The binder covers a mixed patch on this target: a greasy stretch over strands, a helix carrying both charged and nonpolar side chains, and loops that frame the two. The target is a DUF6879 domain-containing protein from Pseudonocardiaceae, and the binder is a 66-residue minibinder. Everything here, structures and outcomes alike, is a model-based prediction; none of it has been tested at the bench.

Target, DUF6879 domain-containing protein: MGSVLSDEEFGALFDTVRHSARRLENRNRYEVPSERAREQLFLAGRLTEEHTRSDRVEWERTVHDAVARGVRFERVRVVPGQLMGYQRFLLYQARFNVEYGEDVRYLLRDRACDLDLPDHDFWVFDSTTLLLMPFSADDRLLGCEVVTDPELVTRHEQWIDLAMTHATPYRAYLAEDPARESPPVGAV

Starting binder: MKKKYGKYFDEEMVSVLFKQFVERVKKEHGGKISDEELMKLAKEYFKEHFGVNLDDFPKEILKKLL

Here is the predicted structure of the unmutated complex.
């Protein structure tokens, strides 16, 4: 009740975007039931690229098609200084996001705070449409709210511009410490 | 430093979301919902989805947006 978007409506935003889809990710964790098994395999050192691709075919098709239309996909992940197992799992998967055309960048949480960036999650589509993504205390998405108010959209776009400017691109971030995409040592 | 309501939102964001909620609910009810009933629904929705207690939000702003 009160959800403003169905799964079909959410997918439609990505199918109809013409210019840009830009995301700020602020949480240390997202509870996504369909990812649970892959995360466990990753932590055990047993996740393969084939498993990762096969589970993400729909998202990869969506990004591929949008990039073919000329859409810029941008994603800034705000992260702690020391990555936890979940964030290392996300970094392992980010290779495929980048391969299919996303510009994925990493920003330290302390830096995001210094820049006065917001601490909520969102997408901005085509500089016209803001998708707010509230999460519960146990990291589950509660629903999405579409906002087209020009002042709010502009403010969020300015925030994602600032985040992108200060964030480290995926390749450079991984090159700083290649072990970041591997399970934590001593995960017993 | 902007005043926050719940975990994520400042006054402007809550105002925009409340106005959208009011418009959506009025449309769903064919305009046949009292302000009292609408506020009851809004309080439940904002607490559940945004962690915002509308009792802490300026009442004059809410009245203007109803």
């Amino acid at each position: 009740m009160g959800s403003v978007l169905s799964d079909e409506e959410f997918g439609a935003l990505f199918d109809t975007v013409r210019h840009s889809a830009r995301r700020l990710e602020n949480r240390n964790r997202y509870e996504v039931p369909s990812e649970r098994a892959r995360e466990q395999l990753f932590l055990a050192g047993r996740l393969t690229e084939e498993h990762t691709r096969s589970d993400r075919v729909e998202w990869e098709r969506t990004v591929h098609d949008a990039v073919a239309r000329g859409v810029r996909f941008e994603r800034v992940r705000v992260v702690p200084g020391q990555l936890m197992g979940y964030q290392r799992f996300l970094l392992y998967q980010a290779r495929f996001n980048v391969e299919y055309g996303e510009d994925v960048r990493y920003l330290l949480r302390d830096r995001a705070c210094d820049l006065d960036l917001p601490d909520h999650d969102f997408w901005v589509f085509d500089s016209t449409t803001l998708l707010l993504m509230p999460f519960s205390a146990d990291d589950r998405l509660l629903g999405c709210e579409v906002v087209t108010d020009p002042e709010l959209v502009t403010r969020h776009e300015q925030w994602i511009d600032l985040a992108m400017t200060h964030a480290t691109p995926y390749r450079a971030y991984l090159a700083e410490d290649p072990a970041r995409e591997s399970p934590p040592v001593g995960a017993v | 430093m902007k005043k926050k309501y719940g975990k994520y939102f400042d006054e402007e964001m809550v105002s925009v979301l409340f106005k959208q909620f009011v418009e959506r609910v009025k449309k769903e009810h064919g305009g046949k919902i009292s302000d009292e009933e609408l506020m009851k629904l809004a309080k439940e929705y904002f607490k559940e989805h945004f962690g915002v207690n509308l009792d802490d939000f300026p009442k004059e702003i809410l009245k203007k947006l109803l």

In the starting model, the binder's first helix does much of the work. M13 lies against target H120, L132, L152 and H156, V16 against D149 and L152, and L17 against L132 and E145. Q20 hydrogen-bonds to the backbone of V146 and touches V147, while R24 forms a salt bridge with E145. In the loop before that helix, Y8 hydrogen-bonds to R27 and packs on D119 and H120, and D10 pairs with R155. E12, at the start of the helix, also pairs with R155 but sits near the like charges of D149 and E151. The second helix adds Y45, H49 and F50, around G2, P134, L142 and E145. Each trial below changes the template, meaning the best design so far.

Trial 1 is a single mutation on the second helix. Flag on H49->R: possible affinity gain, by prediction, and a plain one. The old histidine only packs on target L142. The new arginine packs on P134 and G143, hydrogen-bonds to the backbone of C144 and forms a salt bridge with E145. A likely reason is charge: arginine is positive and has an acidic partner here. R49 is now part of the template.

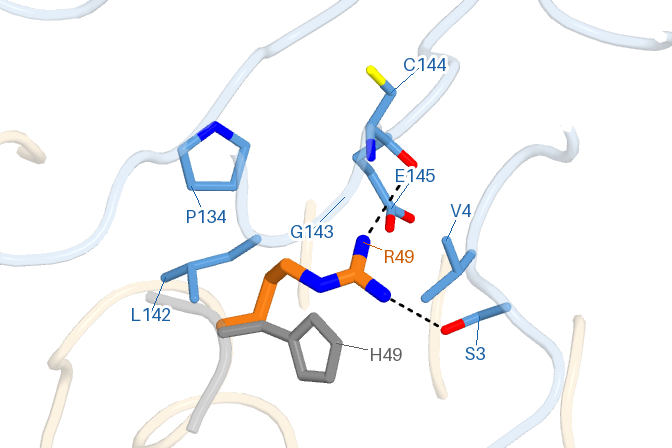
Close-up of H49->R, with the old side chain in gray, the new one in orange and target residues, including P134, L142, C144 and E145, in blue. Each close-up shows one of several predicted models, with close polar atoms joined by dashes; a bond that most other predictions lack is treated as absent in the text.

Trial 2 changes two first-helix positions. Entry: M13->H with Q20->L, binder against the target, a large predicted regression from the template. In the template, M13 packs on H120 and L152, and Q20 hydrogen-bonds to E145 and to the backbone of V146 while touching V147. With both mutations the model no longer settles on a bound arrangement, so there are no new contacts to trust. Leucine can't replace glutamine's hydrogen bonds, which may contribute, but the pair can't be split into separate effects. The template stays as it was.

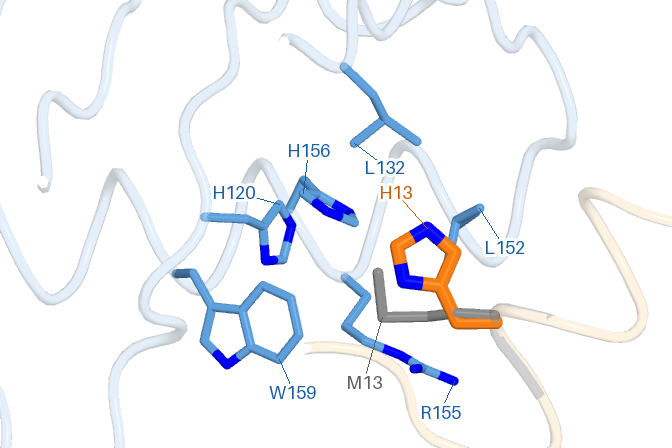
Close-up of M13->H, laid onto the earlier design's pose, near target H120, L132, L152 and H156.

Trial 3 pairs a first-helix mutation with one on the second helix. With V16->A and E44->D, predicted binding comes out probably weaker than for the template, so hold this one loosely. V16 packs on D149 and L152; A16 keeps only L152. Residue 44 has no steady contact with the target before or after. Alanine's smaller side chain offers less surface to pack, which fits the lost contact. The template is kept.

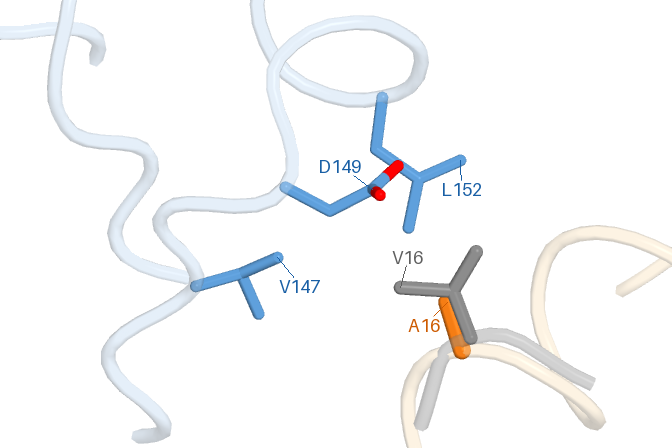
Close-up of V16->A, near target V147, D149 and L152.

Trial 4 trims two side chains to alanine, one in the loop and one on the first helix. In our computational screen, D10->A with M13->A is predicted to weaken binding by a large margin. D10 starts with a salt bridge to R155, and M13 with packing on H120 and L152. Alanine has no charge to offer R155 and much less bulk than methionine. The bound arrangement is again unclear in the model, and the trial doesn't say which loss matters more. Neither mutation is carried forward.

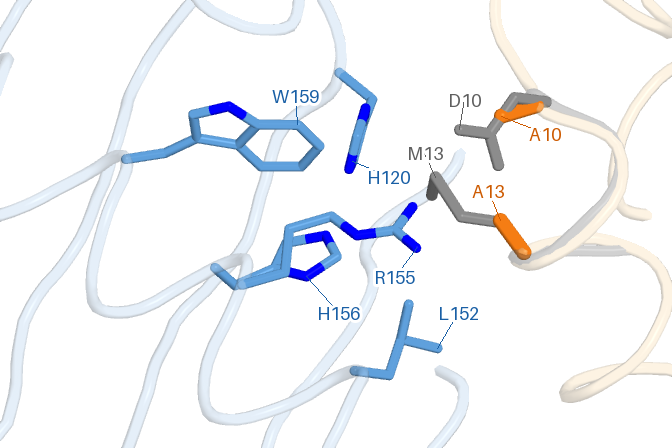
Close-up of M13->A and D10->A, laid onto the earlier design's pose, near target H120, L152, R155 and H156.

Trial 5 puts large aromatics at two first-helix positions. Think of V16->Y with Q20->W as a downgrade to binding, and a large one, as far as the prediction goes. Before the change, V16 rests on D149 and L152, while Q20 hydrogen-bonds to E145 and the V146 backbone and touches V147. Afterward the model gives no trustworthy placement. Both newcomers are much bulkier than what they replace, so crowding is a fair guess, though the two can't be told apart. The template doesn't change.

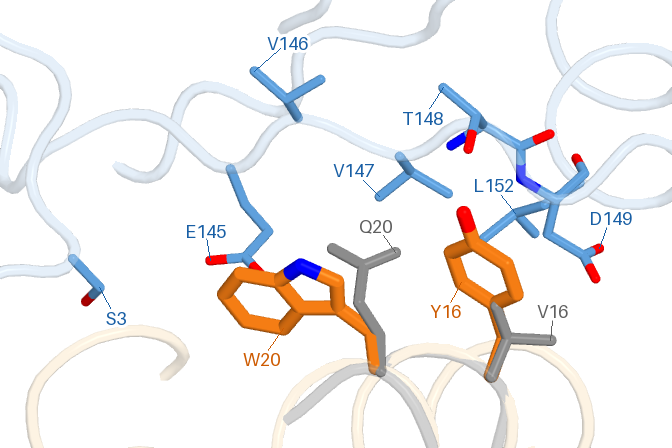
Close-up of Q20->W and V16->Y, laid onto the earlier design's pose, near target E145, V146, V147, D149 and L152.

Trial 6 changes the loop tyrosine and the first-helix methionine together. Modeling suggests that, upon Y8->K with M13->H, the binder loses a lot of affinity for the target. Y8 had a hydrogen bond to R27 and packing on D119 and H120; M13 had packing on H120 and L152. No reliable set of replacement contacts appears. Lysine brings a positive charge close to the positive R27, a plausible problem, but M13->H is present too and the blame can't be divided. The template carries on without them.

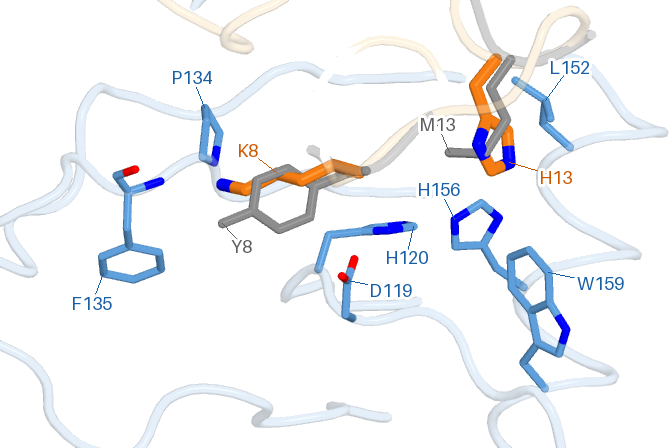
Close-up of M13->H and Y8->K, near target D119, H120, L152 and H156.

Trial 7 works on the first helix at two places. Flag on V16->W with R24->T: possible affinity loss, predicted to be large. The template has V16 on D149 and L152, and R24 in a salt bridge with E145. Threonine is uncharged, so it can't keep that salt bridge, and tryptophan is far larger than valine. The model doesn't commit to a bound pose, and either mutation, or both, could be responsible. The template remains in place.

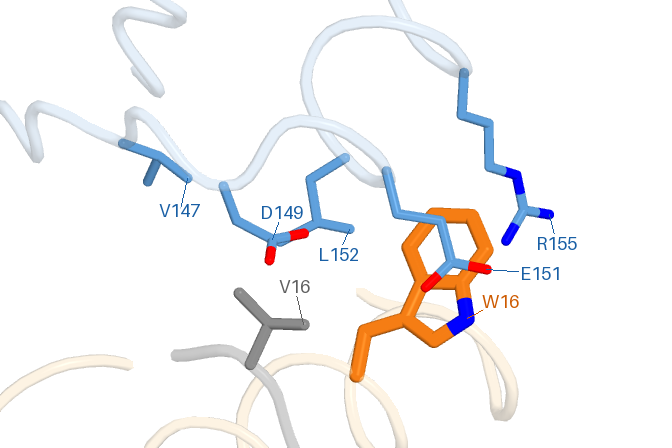
Close-up of V16->W, near target V147, D149, E151, L152 and R155.

Trial 8 makes two conservative-looking swaps. Entry: V16->I with F50->L, binder against the target, a predicted regression from the template. I16 touches the same residues as V16, D149 and L152. L50 still packs on P134 but loses E145, and the neighboring R49 loses its packing on P134 and G143. Leucine lacks phenylalanine's aromatic ring, which may explain part of the loss around position 50. The contacts of residue 16 explain nothing by themselves. Neither swap is kept.

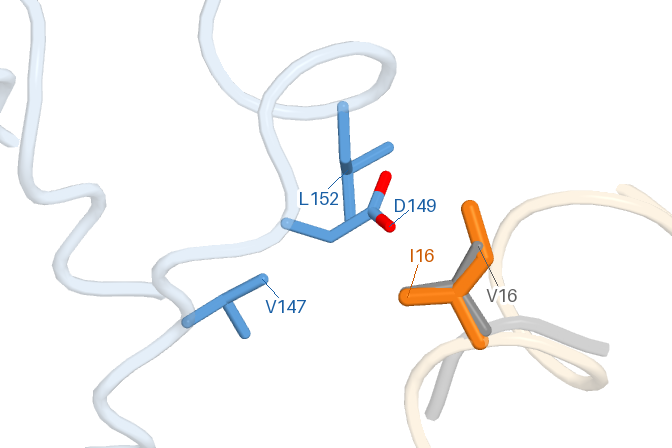
Close-up of V16->I, near target V147, D149 and L152.

Trial 9 returns to the loop tyrosine and to Q20. With Y8->S and Q20->R, predicted binding comes out weaker than for the template. S8 hydrogen-bonds to D119 and H120 and packs on P118, but the bond to R27 is gone. R20 gains a salt bridge with E145 and keeps the hydrogen bond to the V146 backbone, yet no longer packs on V147. Elsewhere K7 picks up D119, while M13 loses H120, R49 loses G143 and F50 loses E145. Serine is small and has no ring, so poorer packing is a reasonable inference, and the new salt bridge doesn't rescue the pair. The template holds.

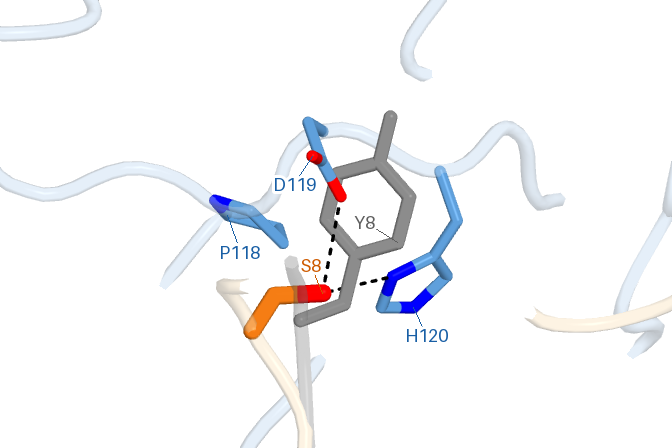
Close-up of Y8->S, with the old binder laid onto the new pose, near target P118, D119 and H120.

Trial 10 is a single mutation in the middle of the first helix. In our computational screen, L17->Y is predicted to weaken binding by a large margin. L17 packs on L132 and E145; with tyrosine there, the model finds no dependable way to dock the binder. Because nothing else changes, the effect belongs to this position. Tyrosine is larger and more polar than leucine, and either property could be poorly tolerated here. L17 stays.

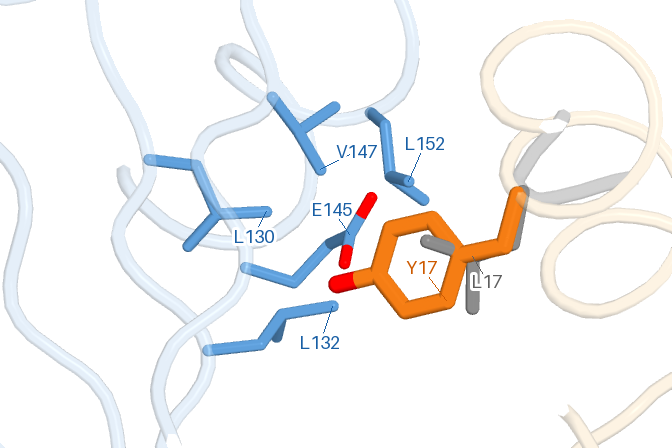
Close-up of L17->Y, laid onto the earlier design's pose, near target L130, L132, E145, V147 and L152.

Trial 11 mutates the loop and the second helix. Think of F9->Y with R49->Y as an upgrade to binding, in prediction and by a plain step. The contacts don't explain it. F9 packs on H120, while Y9 has only a glancing contact with P134. R49 gives up its salt bridge with E145, its hydrogen bond to the C144 backbone and its packing on P134 and G143; Y49 packs on L142 alone. The gain can't be assigned to either mutation. Both enter the template.

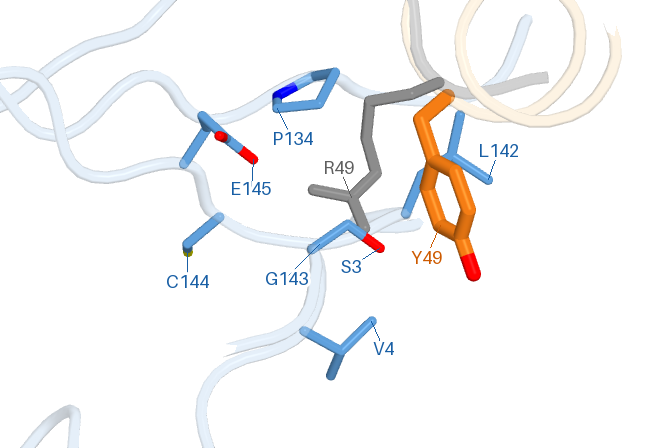
Close-up of R49->Y, near target P134, L142, G143, C144 and E145.

Trial 12 adds a single hydroxyl on the second helix. Modeling suggests that, upon F50->Y, the binder loses affinity for the target. F50 packs on P134 and E145; Y50 still packs on P134 and now hydrogen-bonds to E145. On contacts alone that looks like a fair trade, so the list doesn't account for the loss. One possibility is that the added polarity costs more than the new bond returns. The template keeps F50.

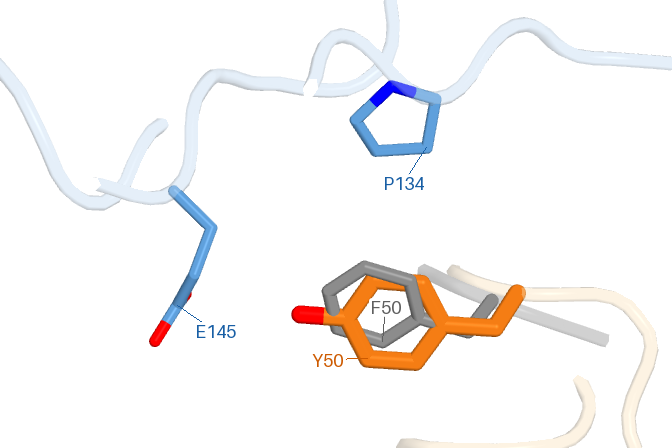
Close-up of F50->Y, near target P134 and E145.

Trial 13 revisits positions 20 and 49. Flag on Q20->N with Y49->R: possible affinity gain, again a prediction and a plain one. Q20 gives up its hydrogen bonds to E145 and the V146 backbone, and N20 only grazes V146 and V147. Y49, which packs on L142, becomes an arginine that packs on P134 and L142, hydrogen-bonds to the L142 backbone and forms a salt bridge with E145. Opposite charges make R49 the easier half to rationalize, but the two were not tested apart. Both join the template, alongside Y9.

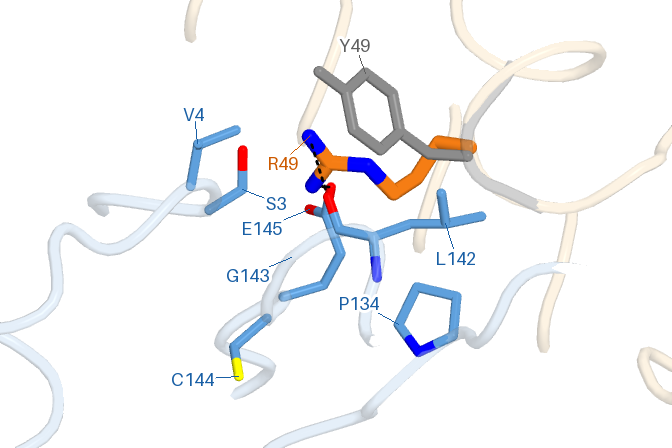
Close-up of Y49->R, near target P134, L142, G143, C144 and E145.

Trial 14 reverses the charge at position 49. Entry: R49->E, binder against the target, a large predicted regression from the template. The arginine's salt bridge with E145, its hydrogen bond to the L142 backbone and its packing on P134 and L142 are all in play, and the model offers no convincing bound state for E49. A negative side chain facing the negative E145 should repel it, and this is the only change made. R49 is retained.

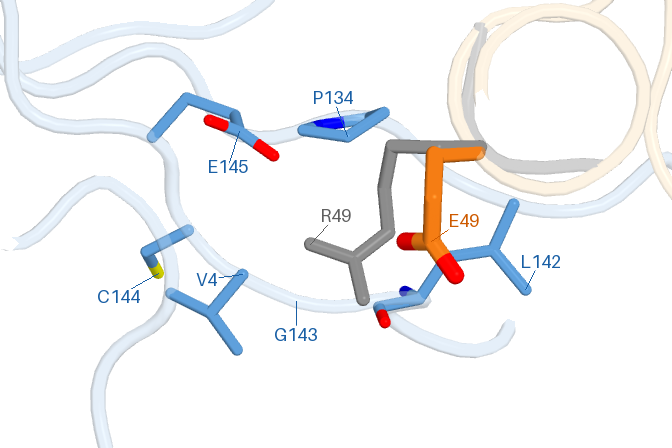
Close-up of R49->E, laid onto the earlier design's pose, near target P134, L142, C144 and E145.

Trial 15 places two asparagines on the first helix. With M13->N and R24->N, predicted binding comes out far weaker than for the template. M13 packs on H120, L132, L152 and H156, and R24 packs on S3 in this template. The bound pose can't be read with any confidence afterward. Asparagine is shorter and more polar than methionine, a poor match for that packing, though R24->N may contribute as well. The template is unchanged.

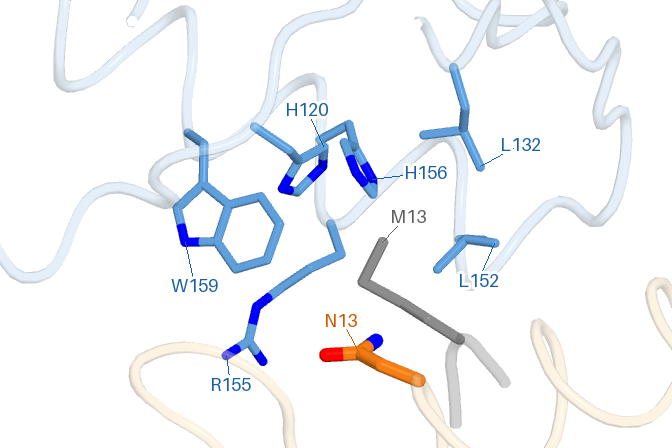
Close-up of M13->N, near target H120, L132, L152, R155 and H156.

The overall best is therefore the design from trial 13, which carries F9->Y, Q20->N and H49->R relative to the start and is predicted to bind far better than it.

Final binder: MKKKYGKYYDEEMVSVLFKNFVERVKKEHGGKISDEELMKLAKEYFKERFGVNLDDFPKEILKKLL

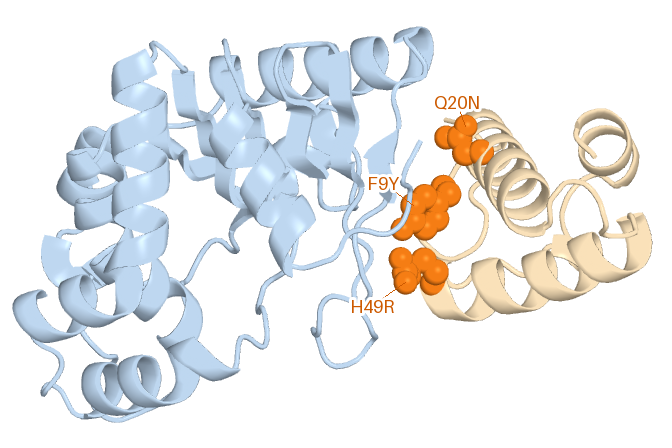
The whole final complex, with the target in pale blue, the binder in pale orange and the side chains that differ from the start shown as orange spheres.

So what does this target want from a binder? The predictions favor a nonpolar first-helix face over L132 and L152. L17 has the cleanest evidence, since tyrosine alone is heavily penalized. M13 looks important too: histidine, alanine and asparagine all come with large losses, though always beside a second mutation. Valine is the safest choice at 16; alanine is probably worse, and isoleucine, tyrosine and tryptophan all appear in weaker pairs.

Near E145, the predictions favor a positive side chain at 49. Arginine beats histidine there, and glutamate is strongly disfavored. Tyrosine also appears in an improved pair, so the salt bridge isn't the whole story. At 50, keep phenylalanine: tyrosine alone is worse, and leucine is worse in company. Position 20 accepts asparagine in a winning pair, while leucine, tryptophan and arginine sit in losing ones, so extra contacts there are no guarantee.

At the edge, an aromatic at 8 suits R27, D119 and H120 better than the lysine or serine pairs did, and an acid at 10 makes sense opposite R155, although its only test was shared. Keeping R24 is prudent for the same reason. Above all, avoid negative charge facing E145, and be wary of bulk or polarity pushed into the first helix's packed face.